Fitting a helical minibinder to a TetR family regulator

A protein surface rich in charged and polar side chains is already well served by water. A binder must repay the cost of displacing that water by pairing charges, satisfying hydrogen bonds and fitting closely against whatever nonpolar surface is available. That is the problem posed here by a largely helical site on a TetR family transcriptional regulator from Parvibaculaceae.

The target sequence is: MKSAKGKKRAEEILDAATQILVEEGYGGFSMRRVAEALSMRLSNVQYYFGGPGELLSALFDRALERSIAAFKSRPAQGSLEDLIRFILDEQQPQDYCLMFWELWALAARDEEINAVMARYYAQYQKQIEYVLSKAVPGLAPGARRRRAVLIMSLMEGLSLFRGVEGRLDIPARQLDKDVVEAVTRIAAG

The binder has 65 residues, arranged as two helices joined by a loop, and starts as: MTEDEKEYAKSLRYLIRATSKLVERKERMAANYPDNEDVQEFYKNQIKTIKKEIRGYERELRALE

A model of the two together, with the target as the first chain:
């Protein structure tokens, strides 16, 4: 009950922070800018997140939680194709891709953000491995991990092209079909 | 241990260290606001989830020994 109220306000802060990060990049990102965007006192924002690092960490943790929740809401749990199509759909909003590109850049220079990124991709890899264990029964654990890394790498690289209007010079629908086929071949070995 | 298993063990040790530092940070943030129930619940849920992940990494690492 009280946790629901605090969670709602924390979510509003994270939404504003995401928008600032997407529109202005890390250079425009600050606790004061978040407070200004919400017409809140700086001290109120700091009451939930102590500084920019904690806010960024929470923002990326939330992205992980939302991705996992969205995946589990699908009726065809466990299918490799369903997982891939879910990931492709997640790449449709440009703001979402821009947020993760900032994560990748920041993680290279910030140990705490790198830890969040490592956690995120460890969980992402486990989701792919779980689906692989169902799709390719008997696959040795080392082979499963390697194929999961390849699939994850392919999907993350696609965001550079699918996530920005004008970067693709081919029909996205045909590319999506080709991606599903490519992932299926990686899974089969 | 195979070469794959050795590399996985190194990855698990890194994940345990990195996510343990995240838990420590979140615990410190919660400690700074002991009377704020909303902050406590927010961090409590995150910490619980991450600690469960750490225990999973630790189990996998032990299985490789």
């Amino acid at each position: 009950m009280k946790s629901a109220k605090g969670k709602k306000r924390a979510e509003e802060i994270l939404d504003a922070a995401t928008q600032i990060l997407v529109e202005e990049g890390y250079g425009g990102f600050s606790m004061r800018r978040v407070a200004e965007a919400l017409s809140m006192r700086l001290s109120n924002v700091q009451y939930y997140f102590g500084g920019p690092g904690e806010l960024l960490s929470a923002l990326f943790d939330r992205a992980l939680e939302r991705s996992i929740a969205a995946f589990k809401s699908r009726p065809a749990q466990g299918s490799l194709e369903d997982l891939i199509r879910f990931i492709l759909d997640e790449q449709q909003p440009q703001d979402y891709c821009l947020m993760f590109w900032e994560l990748w850049a920041l993680a290279a220079r910030d140990e705490e953000i790198n830890a969040v990124m490592a956690r995120y991709y460890a969980q992402y890899q486990k989701q792919i491995e779980y689906v692989l264990s169902k799709a390719v029964p008997g696959l040795a654990p080392g082979a499963r991990r390697r194929r999961a890394v390849l699939i994850m790498s392919l999907m993350e690289g696609l965001s550079l092209f699918r996530g920005v209007e004008g970067r693709l010079d081919i029909p996205a629908r045909q590319l999506d079909k080709d991606v599903v086929e490519a992932v299926t071949r990686i899974a089969a070995g | 241990m195979t070469e794959d298993e050795k590399e996985y063990a190194k990855s698990l040790r890194y994940l345990i260290r990195a996510t343990s530092k995240l838990v420590e940070r979140k615990e410190r943030m919660a400690a700074n606001y002991p009377d704020n129930e909303d902050v406590q619940e927010f961090y409590k849920n995150q910490i619980k989830t991450i600690k469960k992940e750490i225990r999973g990494y630790e189990r996998e690492l032990r299985a490789l020994e």

All structures and all shifts in binding described here are computed predictions, and none has been checked by experiment. Each round alters the parent sequence, meaning the best design so far, and is judged against it. At the outset, the binder cannot be placed on the target with any confidence.

The first round tries L22W, which is predicted to be harmful for binding to the target. The change puts a bulky indole in place of a leucine in the binder's first helix. Neither version has a reliable position on the target, so contacts cannot explain the difference. Leucine stays.

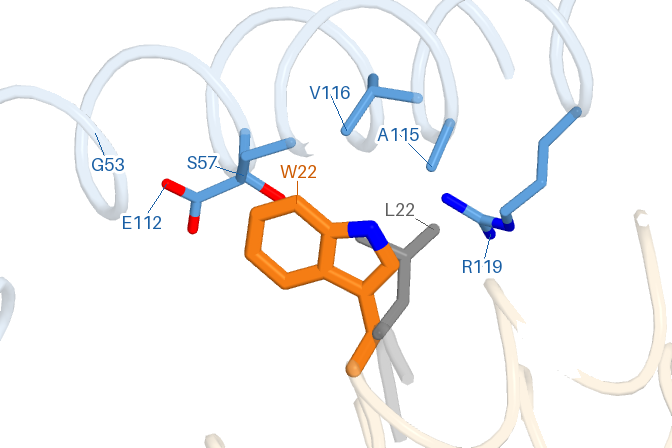
Binder change L22W near target A115, V116 and R119, with the old side chain in gray, the new one in orange and target residues in blue. In every panel, a dashed line is a polar contact in that particular model; some don't hold up in repeat predictions, and the text doesn't count them.

Set against the parent sequence, Y33R gives far stronger predicted binding. The binder now takes up a defined position, with R33 in its loop forming a salt bridge to target E54. Tyrosine has no positive charge to offer that carboxylate, and the new pair plausibly helps select one orientation from many. Y33R is carried forward.

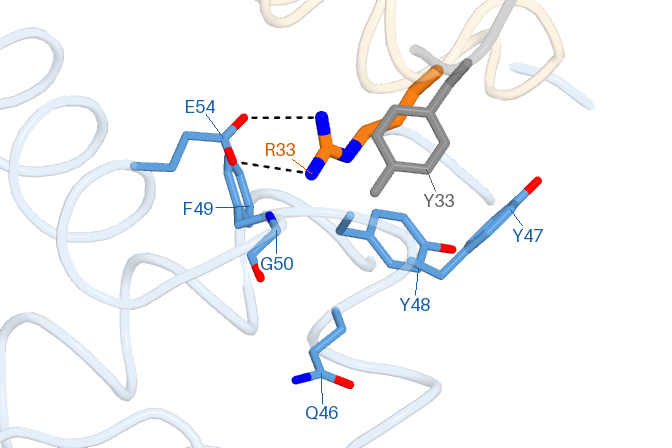
Binder change Y33R with target Y47, Y48, F49 and E54.

It would seem that L22V leaves the computed affinity lower. In the parent sequence, binder L22 rests against target A115 and V116, a small nonpolar patch. Valine only grazes target A115 and D61, and other contacts disappear, including binder T19 with target R119 and binder F42 with target A58. The shorter side chain probably lacks the reach to seat the helix, and it is not kept.

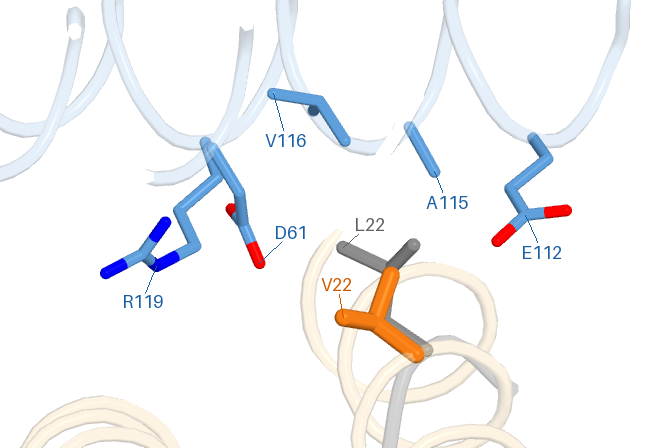
Binder change L22V beside target D61, A115 and V116.

Owing to E5S+L22I+E53L, the modelled complex weakens greatly. The binder no longer has a dependable placement. Binder E5 had only brushed target R145, but L22 had covered the nonpolar patch, and E53, in the second helix, had lain against target R119 and Q123 and paired with the arginine's charge. Losing that salt bridge and altering the branching at position 22 are both reasonable suspects, though this round cannot separate the changes. All are discarded.

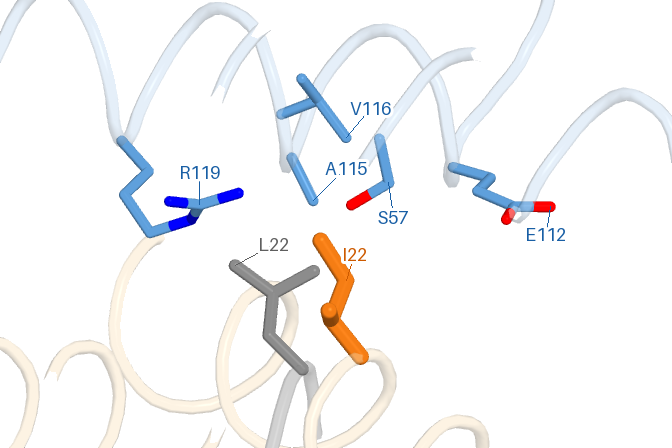
Binder change L22I with target A115, V116 and R119.

All told, the I50L variant is predicted to bind the target more weakly. Either isomer, in the binder's second helix, lies against target R119. Farther along that helix, however, binder E53 loses its packing with target Q123, and binder Y57 loses its hydrogen bond to the same residue. A moved methyl branch may be enough to shift how the helix sits. Isoleucine is retained.

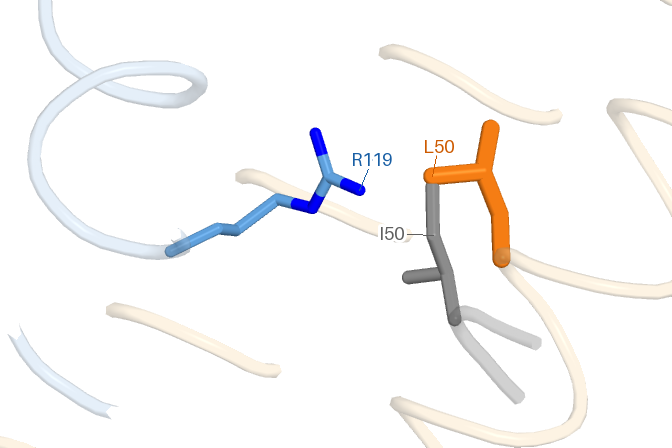
Binder change I50L next to target R119.

In terms of predicted binding, the R25K variant is essentially unchanged. Binder R25, in the first helix, lies along target E112 and forms a salt bridge with it. Lysine preserves this and also pairs with target E54. Either cation appears to serve, and the extra pairing brings no evident advantage, so the parent sequence keeps arginine.

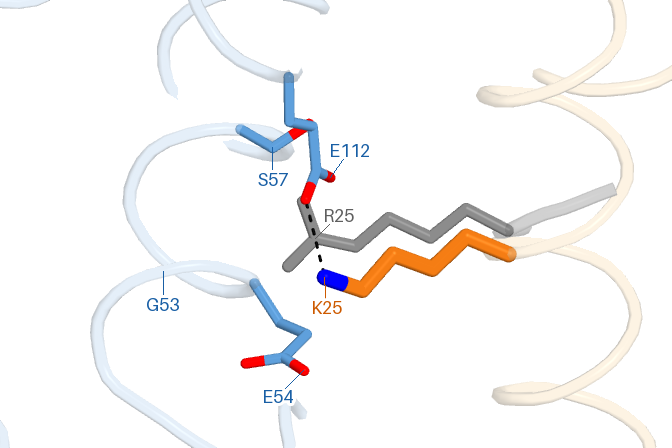
Binder change R25K with target E54 and E112.

For binding to the target, Y14D is computed to be beneficial. The tyrosine, in the binder's first helix, had made a hydrogen bond to target N114, whereas aspartate has no lasting partner. Binder D4 also loses its contact with target G142. The contacts do not explain the gain, although an effect on overall charge or on the helix itself is possible. Y14D joins Y33R in the parent sequence.

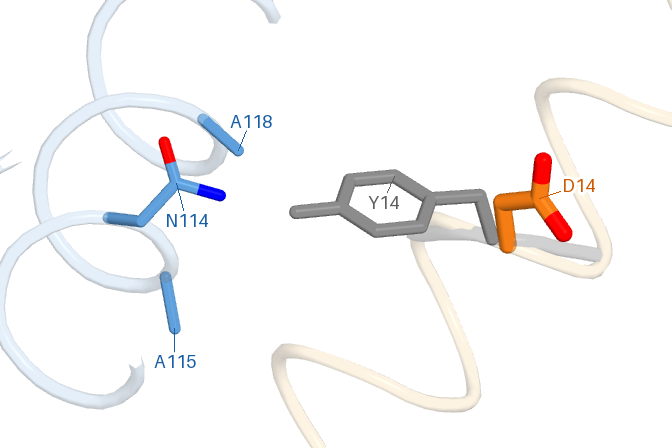
Binder change Y14D near target N114, A115 and A118.

Compared with the parent sequence, A18S is about equivalent in predicted binding. Alanine and serine at this first-helix position both make only glancing contact with target A115, whose methyl side chain offers a hydroxyl nothing to bond with. Binder T19 and L22 lose their packing with target R119 and E112, respectively, at no clear cost. Alanine stays.

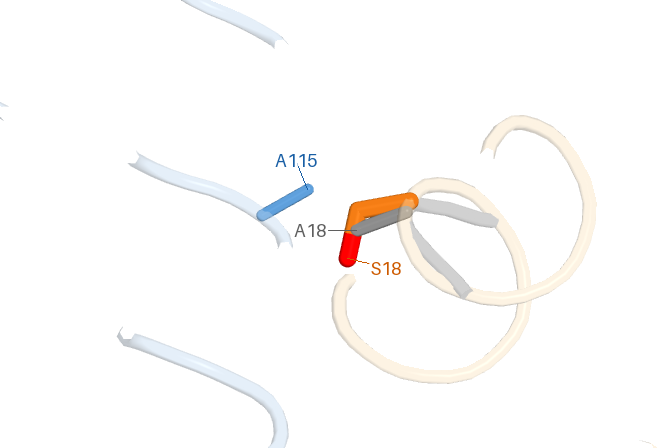
Binder change A18S beside target A115.

It would seem that I50H leaves the expected affinity far lower. Binder I50 had rested on target R119, and with histidine the complex has no well-defined arrangement. Together with I50L, this suggests that the position depends on isoleucine's particular aliphatic shape, which neither its isomer nor a flat, polar ring reproduces. The change is dropped.

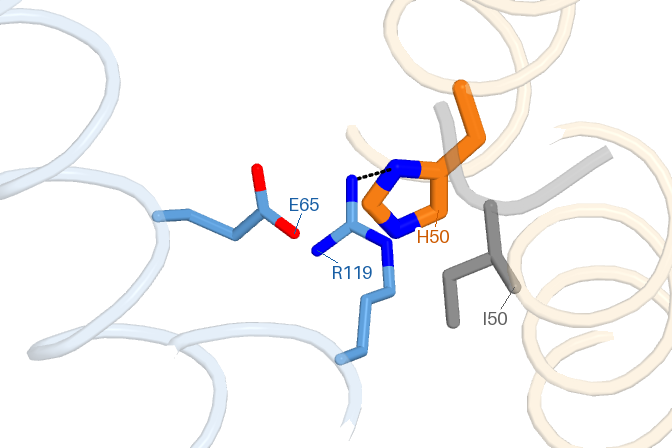
Binder change I50H with target E65 and R119.

With R25K+D38V+E58K, the predicted complex weakens sharply. Binder K25 still touches target E112 but forms no salt bridge this time. At the start of the second helix, binder D38 had contacted target K8 and Y48 and hydrogen-bonded to the backbone of target R9. Valine gives up that bond and lies against target G6, K7 and Y48. Binder position 58 has no persistent contact in either form. In the binder's loop, R33 and N36 both part from target Y48, and R33 loses a hydrogen bond to the backbone of target Y47. No single change can be blamed, and none is kept.

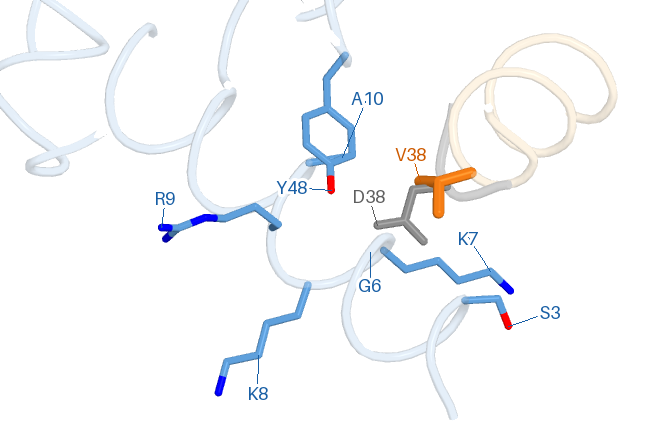
Binder change D38V among target G6, K7, K8, R9 and Y48.

On balance, the K26R variant is expected to bind no differently. Binder K26, in the first helix, forms a salt bridge with target D61. Arginine keeps it and adds a hydrogen bond to target S57 and a salt bridge to target E112, while binder L22 loses contact with E112. The added polar contacts may do little more than replace bonds to water. Lysine remains.

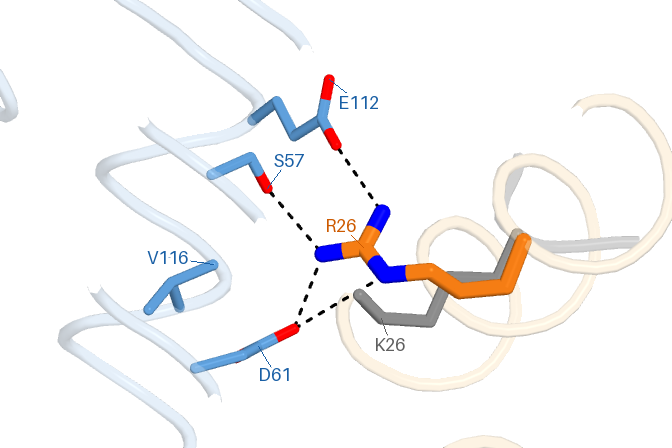
Binder change K26R with target S57, D61 and E112.

As for modelled binding, the N36D variant is severely impaired. Binder N36, in the loop, had nestled against target Y47 and Y48, while aspartate holds only Y47, adding a hydrogen bond to it. Binder R33 moves from target Y48 to Y47 and loses its salt bridge with target E54, and binder D38 picks up contacts with target K2 and S3. A new negative charge so near R33 may reorganize the loop at the expense of that bridge. Asparagine is kept.

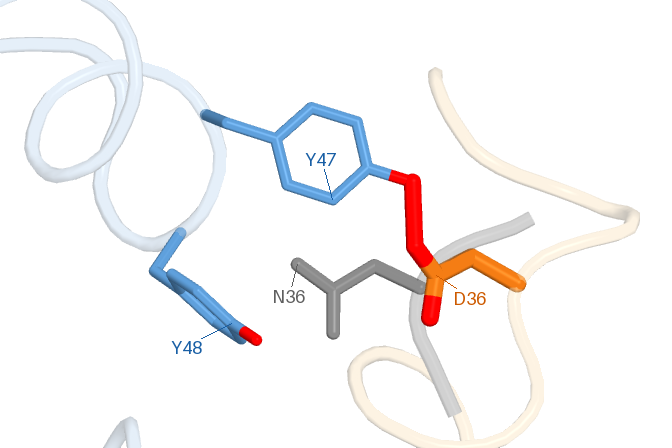
Binder change N36D beside target Y47 and Y48.

For binding to the target, M29I+D38V+F42R is predicted to be beneficial. Binder I29, in the first helix, lies against target E54 as methionine did. Binder V38 contacts target G6 and Y48, again without the backbone hydrogen bond. In the second helix, binder F42 had sat among target L14, F49 and A58, and arginine stays against F49 while donating a hydrogen bond to the backbone of target Y48. Binder E53 gains a hydrogen bond to target Q123, and binder R33, N36 and V39 lose their packing with Y48.

Arginine's ability to both pack and hydrogen-bond may suit this spot, but the credit belongs to the set. D38V has now appeared in a losing and a winning combination, so its own effect is unknown. All three changes enter the parent sequence.

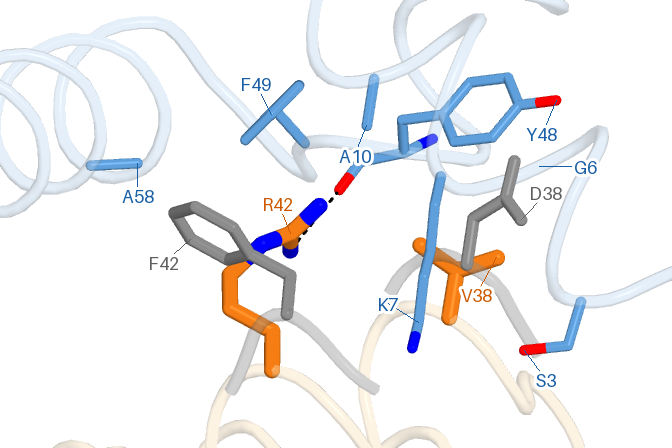
Binder changes D38V+F42R with target G6, Y48, F49 and A58.

Relative to the parent sequence, Y8D+A18E+N36F gives far weaker computed binding. No trustworthy placement remains. Binder Y8, in the first helix, had hydrogen-bonded to target K126 and leaned on target R145. Binder A18 had fitted against target A115, and binder N36 had bonded to the backbone of target Y47. Removing an aromatic ring, forcing a carboxylate against a methyl group and deleting a hydrogen-bonding amide could each do harm, and their shares are unresolved. The set is rejected.

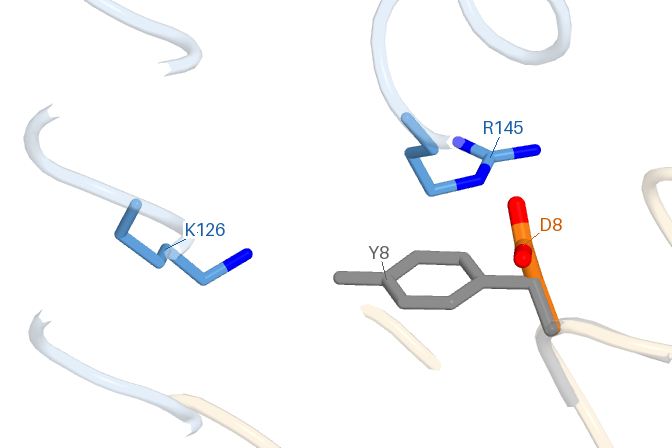
Binder change Y8D, with the variant laid onto the parent sequence's pose, near target K126 and R145.

It would seem that E5D+R25K+E41D leaves the predicted affinity about where it was. Binder D5 forms a salt bridge with target R145, which glutamate had only skimmed, and binder D41, at a previously unengaged second-helix position, forms one with target K7. Binder K25 maintains the pairing with target E112. Elsewhere, binder E37 meets target S3, and binder I29 leaves target E54. The new bridges may be too exposed to add much, or gains and losses may cancel. The parent sequence stands.

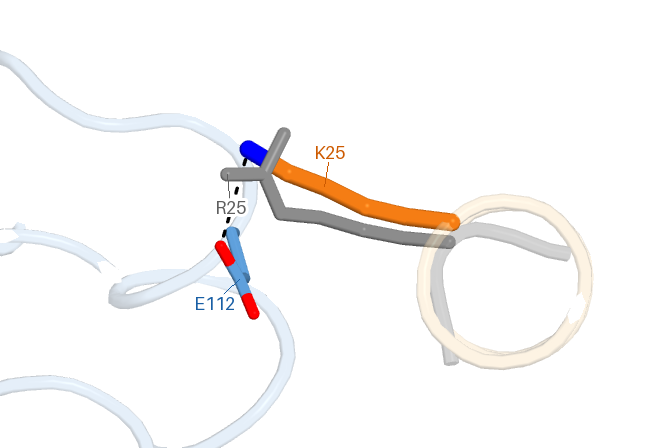
Binder change R25K next to target E112.

After K10R, the modelled complex holds much as before. Neither side chain at this first-helix position engages the target steadily, and the charge is conserved, which probably accounts for the result. Binder L22 again loses contact with target E112 without apparent penalty. The change is not adopted.

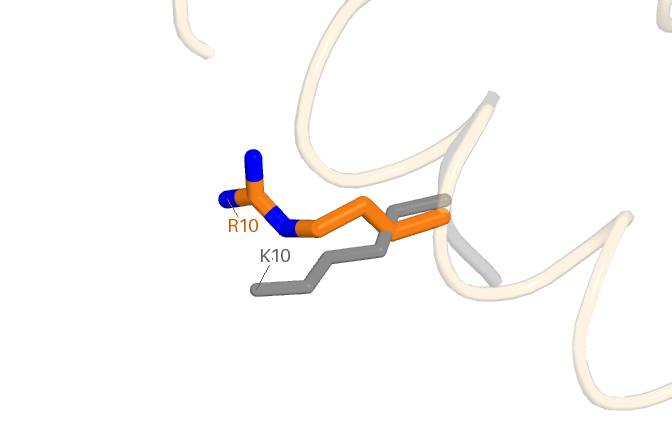
Binder change K10R, with no target residue close enough to be drawn.

All told, the S20T variant is predicted to bind no differently. Threonine adds a methyl group in the binder's first helix, but like serine it makes no sustained contact with the target, so the extra carbon presumably has nothing to cover. Serine stays.

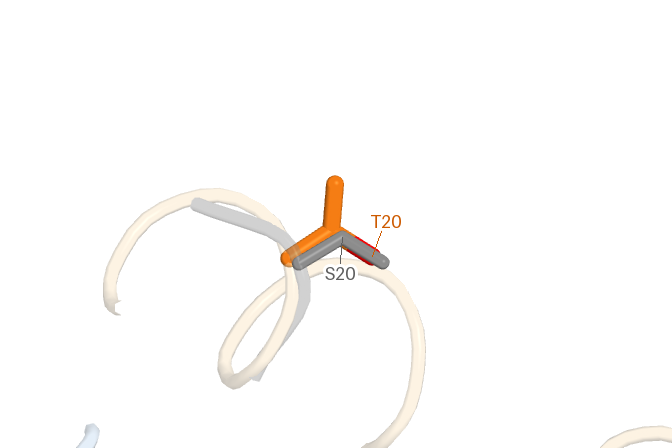
Binder change S20T, with no target residue near enough to show.

In computed binding, the Q46S variant is about unchanged. Binder Q46, in the second helix, only skirts target D61 and E65, and serine keeps a faint contact with E65. Binder Y57 takes over from E53 in hydrogen bonding to target Q123 and also settles against target K126. The glutamine appears to contribute little, and the exchange at Q123 may be an even trade. The change is not carried forward.

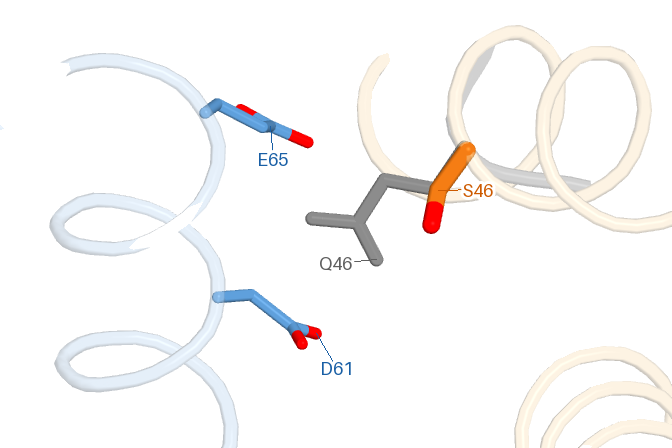
Binder change Q46S with target D61 and E65.

The best design overall therefore carries Y14D+M29I+Y33R+D38V+F42R. It has a confidently modelled interface and is predicted to bind far better than the starting design.

Its sequence is: MTEDEKEYAKSLRDLIRATSKLVERKERIAANRPDNEVVQERYKNQIKTIKKEIRGYERELRALE

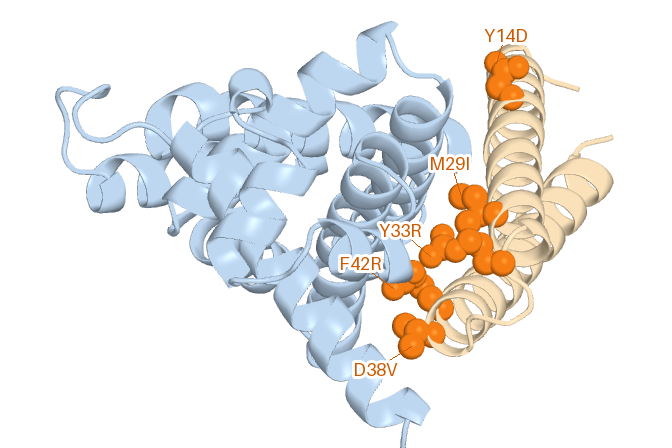
The whole final complex, with the target in pale blue, the binder in pale orange and side chains that differ from the start as orange spheres.

The predictions favor a binder that answers this target's charges region by region. Positive side chains face the acidic residues, with binder R33 at target E54 the best supported, joined by binder K21, R25 and K26 at target E111, E112 and D61. Lysine and arginine serve about equally at positions 25 and 26. Negative side chains face the basic residues, with binder D4, E53 and E60 at target R146, R119 and K126.

Among these charges, the predictions favor closely fitted aliphatic groups, above all leucine at binder position 22 against target A115 and V116, and isoleucine at binder position 50 against target R119. Binder L15, A18 and T19 extend this packing, and binder Y8 spans target K126 and R145. Around target Y47, Y48 and F49, the preferred binder keeps a neutral asparagine at position 36 and has V38 and R42, which are supported only as a set with I29. Aspartate is preferred to tyrosine at binder position 14, for reasons the contacts leave open.

The changes to avoid, on these predictions, are those that reshape binder positions 22 and 50 or place a negative charge at position 36. Adding salt bridges to an already settled interface, or making conservative changes where the binder scarcely meets the target, brings no clear predicted gain.